# Mutating a nanobody against a Roadblock/LAMTOR2 domain protein

The target was a bacterial Roadblock/LAMTOR2 domain-containing protein.

Target sequence: MADINDICSEIVRNVDGALGCAVVDLNSGLLLGVSHNVPYFTQSYLDAVAAAAVDMFRGRTVTAVEDMISNMRGSPKKHMIKEVQMTTDNTMHFMIVLPDKPNSLVVLVTSKKVNLGMGWSSLRMALPKLNPLCP

Starting nanobody, numbered sequentially along the chain: QVQLVESGGGSVQAGGSLRLSCAASGVTGDIYSMGWFRQAPGKQREFVAAIRTARGGTYYADSVKGRFTITRDNAKNTMYLQMDSLKPEDTAVYYCNAAIFEDPHHLRAYWGQGTQVTVSS

Predicted complex (target, then binder):
């Protein structure tokens, strides 16, 4: 039976240029599963990346905008950010929230030589496998 | 091989207290993080509390803030969840989770098998 780590490992193997994949709990930054093939995934690095991911999806600026939209429309709008693609000097990041599991975030980190379509396709194909395993 | 074992579950009256433990055995590298999730019958598993090591800090679901306290004994690789002022809505199987470095190069996440907490009216 595959666990979350195993599914992350499948993504890393199937995406040319992949460096690591993790599932992050947006409540806390906990890693619910992870696989990587680079040694620089140190504790300090993971803390920074997890904190940045939580802030992108749940930070004060994002929630302030969501509150404003909720007031203007007269209905609650929360957790509106579903996907983020981010390019750094050296890496590409693909981040997507699981359907129906709004606090489970999948993060794939790759080299910049990645095929973007393959990065997203591999993540989206993994979502049905991850969904029953994640909170 | 790493194993997470929960203990301390049981039955208690509303307003009572329980203390859960999660012991990690077979640990060869550093523990990155530890946390608790719970699953009530017919519901999805939900976050309860977490403690992280590098940047410190504790995290709590809104439904348990002020009632639950998470702590960690690094020497014993054990995490504790003190649950006070328990309500029937806290009835669930409680699972611990930990992310642990296997051999200094690889991080892997683990889950325990769960411990039942039952809070009666």
């Amino acid at each position: 039976m595959a666990d979350i780590n195993d599914i992350c490992s499948e993504i890393v193997r199937n995406v040319d240029g992949a460096l690591g994949c993790a599932v992050v709990d947006l409540n806390s930054g906990l890693l619910l599963g992870v696989s990587h093939n680079v040694p620089y995934f140190t504790q300090s690095y993971l803390d920074a990346v997890a904190a940045a991911a939580v802030d992108m999806f749940r930070g004060r600026t994002v929630t302030a905008v969501e509150d404003m939209i909720s007031n203007m429309r007269g209905s609650p709008k929360k957790h509106m950010i579903k996907e983020v693609q981010m390019t750094t000097d050296n890496t590409m990041h693909f981040m997507i929230v699981l359907p129906d599991k709004p606090n489970s975030l999948v993060v794939l980190v790759t080299s910049k030589k990645v095929n973007l379509g393959m990065g997203w396709s591999s993540l989206r194909m993994a979502l049905p496998k991850l969904n029953p395993l994640c909170p | 091989q790493v194993q997470l074992v929960e203990s301390g579950g049981g039955s208690v009256q509303a307003g009572g207290s329980l203390r859960l433990s999660c012991a990690a055995s077979g640990v060869t590298g550093d523990i990155y993080s530890m946390g608790w999730f719970r699953q009530a019958p017919g519901k999805q598993r939900e976050f309860v509390a977490a403690i992280r090591t590098a940047r410190g800090g504790t995290y709590y679901a809104d439904s348990v803030k002020g009632r639950f306290t998470i702590t960690r004994d690094n020497a014993k690789n054990t995490m504790y969840l003190q649950m006070d002022s328990l309500k029937p809505e806290d009835t669930a199987v409680y699972y611990c989770n930990a992310a642990i470095f296997e051999d200094p190069h690889h991080l892997r996440a683990y889950w325990g098998q769960g411990t039942q907490v039952t809070v009666s009216s």

All structures and effects described here come from a prediction model and may not reflect real binding.

## CDR1 and CDR3

The G35Y, L107I variant was predicted to bind about as well as the starting nanobody, which remained the parent. In CDR1, Gly35 had only grazed the target's Leu30, whereas tyrosine reached Asp25, Ser28, Leu30 and Leu32. In CDR3, Ile107 traded leucine's backbone hydrogen bond to target His36 for bonds to Asn5 and Val34. The pose shifted and framework Phe37 lost contacts, perhaps offsetting the gains.

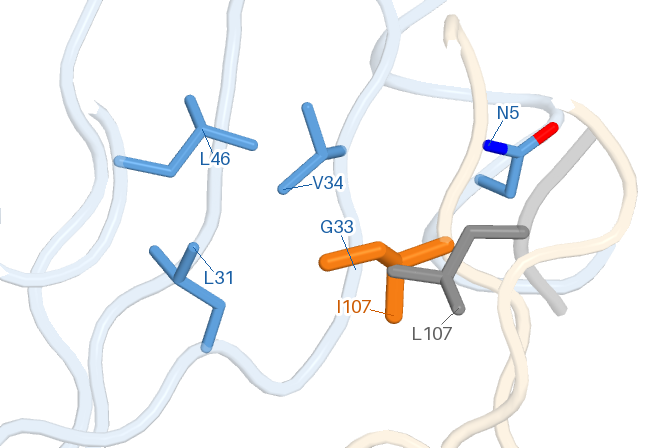
L107I near target Asn5, Leu31, Gly33 and Val34, with the old binder laid onto the new pose, the old side chain gray, the new one orange and target residues blue. Throughout, dashed lines are the polar contacts of just the one model drawn; the text goes by what most predictions agree on, which may be fewer bonds.

Next came A99I with R108N in CDR3, which hurt predicted binding badly. Ala99 had brushed the target's Leu31, and Arg108 had formed salt bridges with its Asp3 and Asp6. Losing that charge may have mattered, but the model could not place this variant reliably.

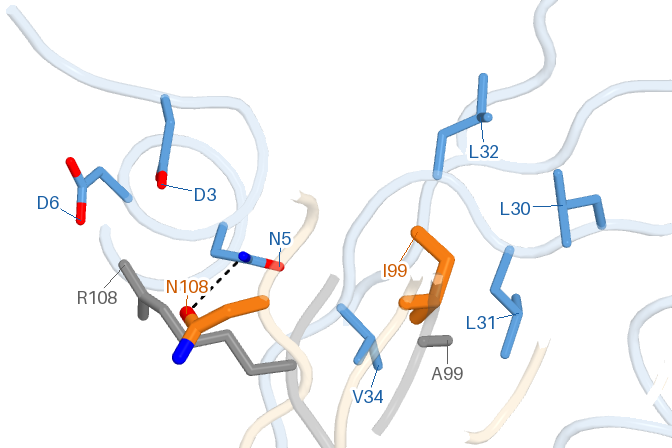
R108N and A99I with target Asp3, Asp6 and Leu31.

With Y32L and N97R, expected binding fell far below the parent's. Tyr32 had rested on target Leu31, Gln43, Leu46 and Asp47, hydrogen bonding to the Asp47 backbone. Leucine lost that bond and the Leu46 contact. Arg97 pressed against target Leu30 and Leu32, which asparagine had only skimmed, putting a charge in probably unwelcoming, greasy surroundings.

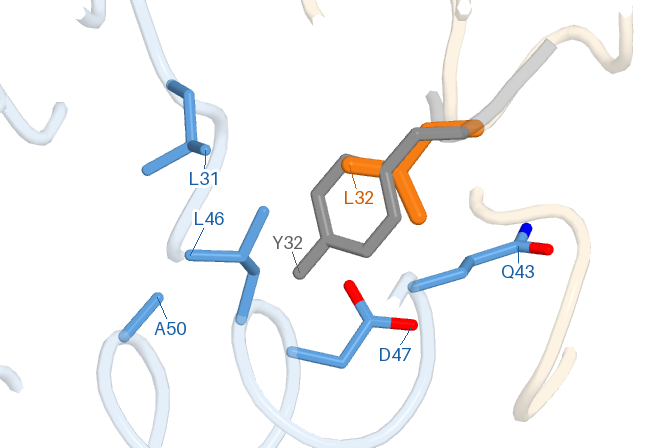
Y32L among target Leu31, Gln43, Leu46 and Asp47.

The D30E, F101W, H105Y variant was expected to match the parent. Neither acid at binder position 30 made lasting contact. Trp101 lay on target Leu46 where phenylalanine had lain on Gln43, and Tyr105 kept the backbone bond to His36 while adding Pro39. The larger rings brought no net benefit here and were not kept.

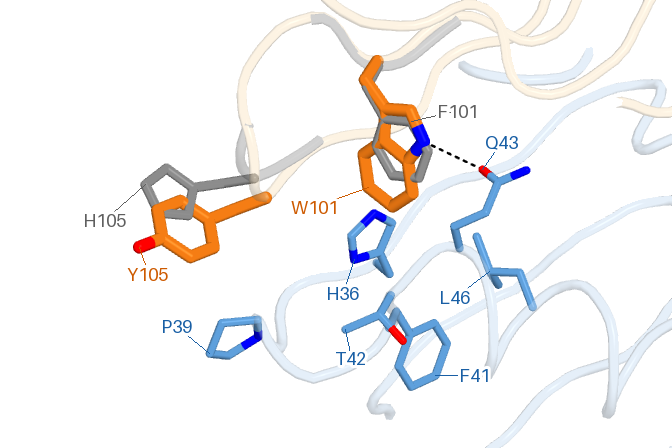
F101W and H105Y with target His36, Pro39, Gln43 and Leu46.

Combining Y32R, N97L and A109N sharply weakened predicted binding. It removed the Tyr32 ring and put a polar group where Ala109 had touched the target's Leu32. Either could have been costly, but no dependable pose emerged to show which.

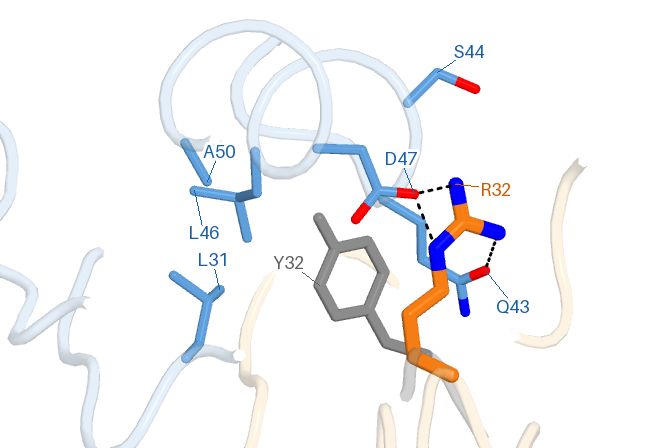
Y32R beside target Leu31, Gln43, Leu46 and Asp47.

For S33I, G35V and R108Y, modelled binding was greatly reduced. The CDR1 mutations added branched bulk where small residues had skirted target Leu30, and Tyr108 removed the positive charge facing Asp3 and Asp6. The pose was again uncertain, leaving crowding and lost charge as possible causes.

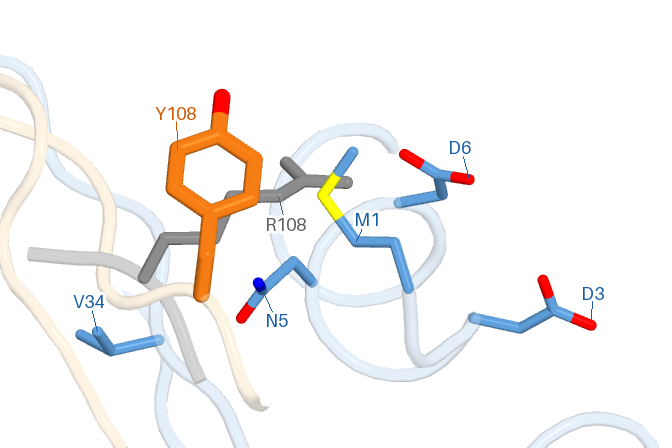
R108Y near target Asp3, Asn5 and Asp6.

## CDR2 and the CDR3 contacts around target Leu32

The A54Y, A109S variant was predicted to bind much like the parent. In CDR2, Tyr54 added target Ser44 to alanine's contacts with Gln43 and Asp47. Ser109 added hydrogen bonds to the backbone of target Leu31 and Leu32. Such bonds replace bonds to water, which may explain why the parent stayed ahead of neither change nor behind it, and so was retained.

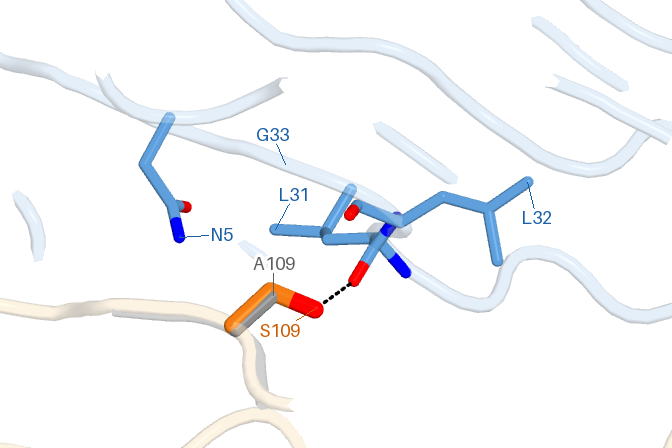
A109S beside target Asn5, Leu31 and Leu32.

S33G, A50G and A109I together hurt computed binding severely. Ile109 covered more than alanine had, spanning target Leu31 through Val34. However, Gly33 lost serine's faint contacts, Gly50 nearly let go of target Leu30, and Phe37 slipped off that leucine too. The glycines may have thinned the packing and loosened the binder's backbone.

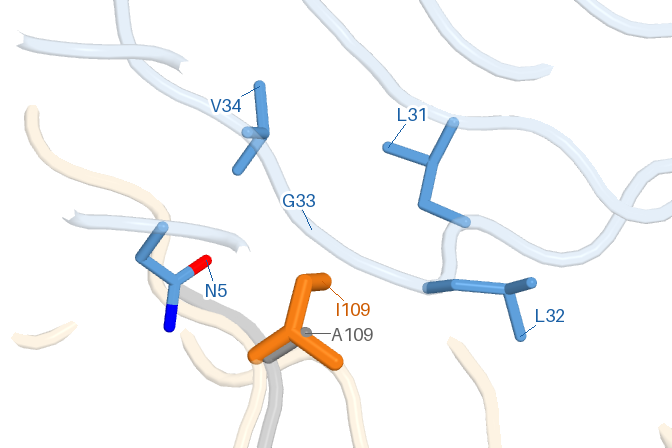
A109I with target Asn5 and Leu31 through Val34.

Pairing F101W with A109L raised expected binding far above the parent's, making this variant the new parent. Phe101 had touched the target's Gln43; tryptophan hydrogen bonded to it and also lay against Val34 and Leu46. Leu109 gave up the backbone bond to target Asn5 but stayed on Leu32. The pose shifted, bringing binder Tyr32 and Arg52 onto target Leu30.

Better hydrophobic fit is a plausible explanation. Yet F101W had appeared in a neutral variant, and a similar shift had accompanied G35Y and L107I without benefit, so the credit belongs to the pair.

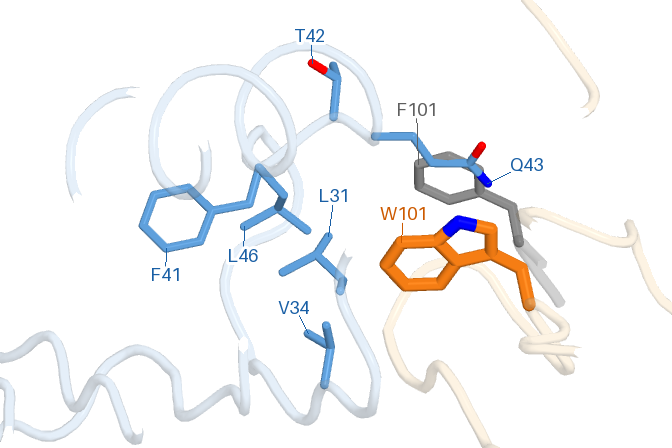
F101W among target Val34, Gln43 and Leu46.

## Around the target's aspartates

The R52N, Y59T, L107W variant was expected to bind far less tightly than this new parent. In CDR2, Arg52 had formed a salt bridge with target Asp47, and Tyr59 had covered Ser28 and Leu30. Leu107 had nestled against target Leu31, Gly33 and Val34, where tryptophan may have been too large. With no trustworthy pose, the causes could not be separated.

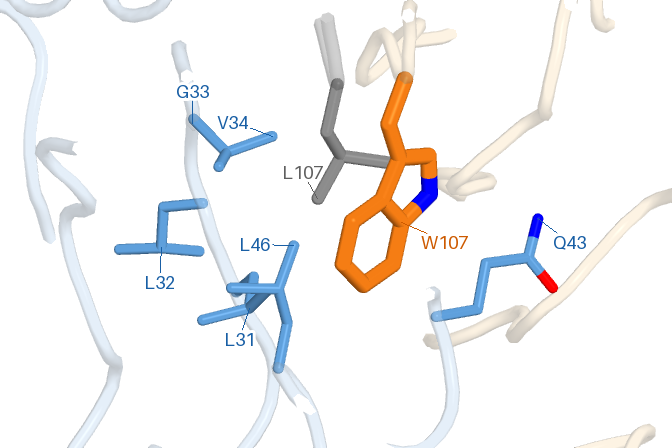
L107W near target Leu31, Gly33 and Val34.

R52K, R108Y and L109F also cut predicted binding steeply. Lys52 preserved the salt bridge to target Asp47, and Phe109 still touched Leu32. Tyr108, though, lost arginine's salt bridges to target Asp3 and Asp6 and its hydrogen bond to Asn5, making it the likeliest culprit. Binder Trp101 and His105 lost hydrogen bonds as well.

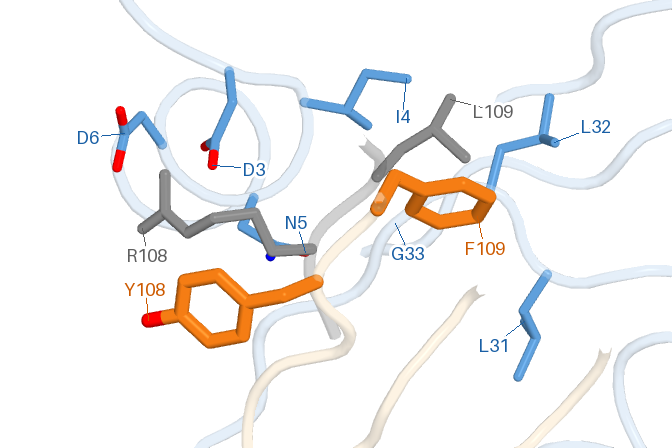
R108Y and L109F with target Asp3, Asn5, Asp6 and Leu32.

With A99I and L109M, modelled binding dropped far below the parent's. Met109 touched target Leu32 as leucine had, Ile99 now joined it there, and binder His105 lost a hydrogen bond to His36. The contacts do not readily explain so large a fall, though both variants carrying A99I fared poorly.

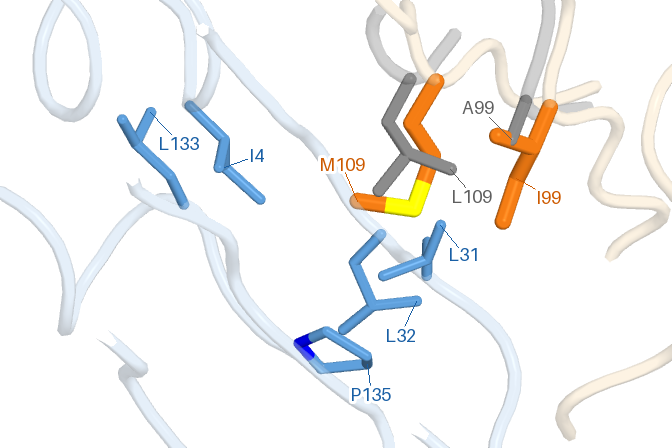
L109M and A99I around target Leu31 and Leu32.

The R52Y, R55Y variant was predicted to bind much more weakly than the parent. Tyr52 stayed on target Leu30 but could not replace the salt bridge to Asp47, and Tyr55 lost arginine's slight touch on that aspartate. Removing both positive charges near this acid probably explained the loss.

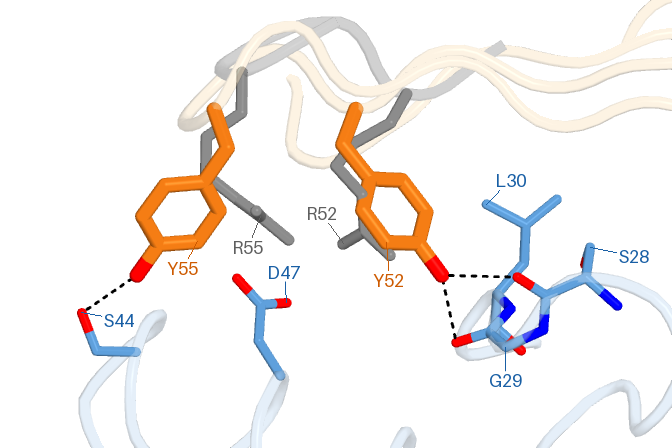
R52Y and R55Y with target Leu30 and Asp47.

## CDR3 along the target strand

G57T, H105Y and H106N together helped predicted binding, and this variant became the parent. Position 57 in CDR2 made no lasting contact before or after. Tyr105 gave up some of histidine's hydrogen bonding to target His36, but kept the backbone pairing and extended onto Asn37 and Pro39. Asn106 lost histidine's contact with target Ser35 and gained a hydrogen bond to Asn5. These CDR3 changes seem the likelier source of the gain, although H105Y had earlier been part of a neutral variant.

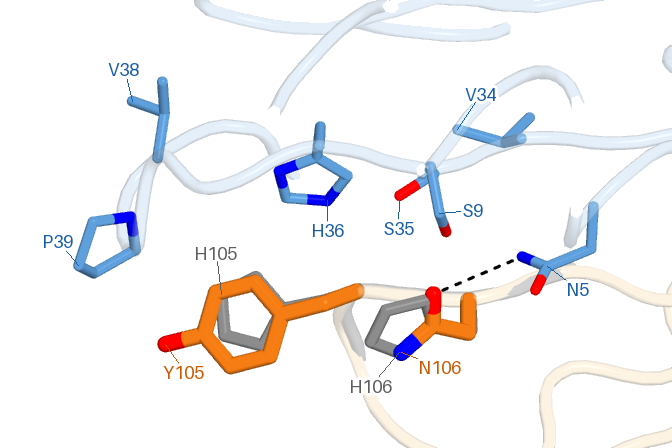
H105Y and H106N with target Asn5, Ser35, His36 and Pro39.

With L107M and R108K, expected binding was comparable to the parent's, so neither was kept. Met107 reproduced leucine's packing and its backbone pairing with target Val34. Lys108 lay against target Asp3 and Asn5 without arginine's salt bridges or hydrogen bond, suggesting that a nearby positive charge might suffice.

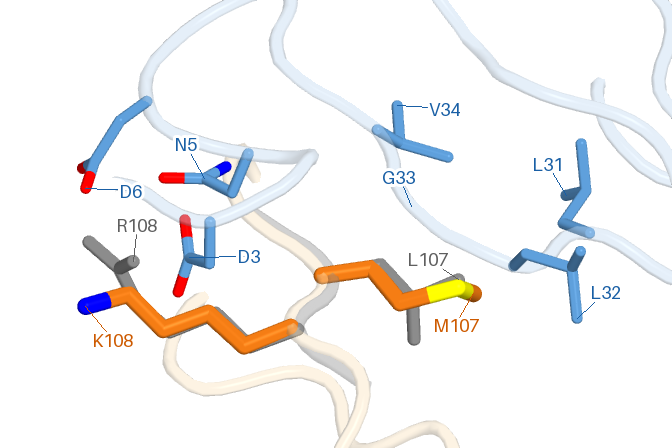
L107M and R108K with target Asp3, Asn5, Asp6 and Val34.

## The whole interface

The best design carried G57T, F101W, H105Y, H106N and A109L. It was predicted to bind far better than the starting nanobody, with a confidently modelled interface.

Final sequence: QVQLVESGGGSVQAGGSLRLSCAASGVTGDIYSMGWFRQAPGKQREFVAAIRTARGTTYYADSVKGRFTITRDNAKNTMYLQMDSLKPEDTAVYYCNAAIWEDPYNLRLYWGQGTQVTVSS

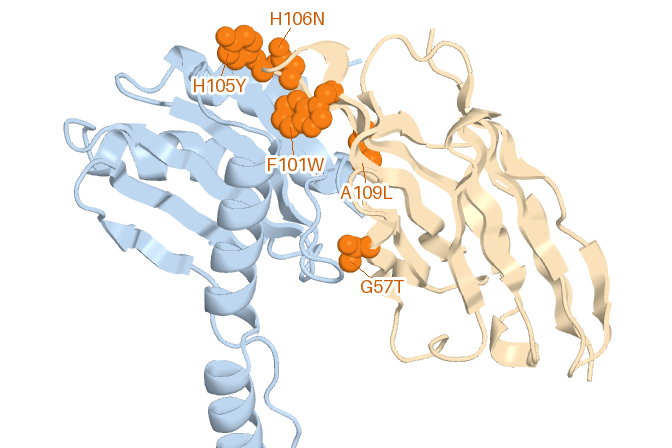
The final complex, with the target pale blue, the binder pale orange and side chains that differ from the start as orange spheres.

The predictions favor a CDR3 that pairs its backbone with the target's Val34 and His36 and covers the neighboring hydrophobic surface. That means tryptophan at binder position 101, a medium-sized hydrophobic residue at 107, and leucine at 109 against target Leu32. Tyr105 reaching target Pro39 and Asn106 bonding to Asn5 complete the loop's contacts. Outside CDR3, the favored design keeps binder Tyr32 and Tyr59 on target Leu30.

The predictions also favor positive charge facing the target's acids: Arg52 opposite Asp47, and arginine or lysine at 108 near Asp3 and Asp6. They argue against neutralizing either position, replacing Tyr32, enlarging Ala99 to isoleucine, or trimming Ser33 and Ala50 to glycine. Because every variant combined mutations, each of these preferences remains an inference.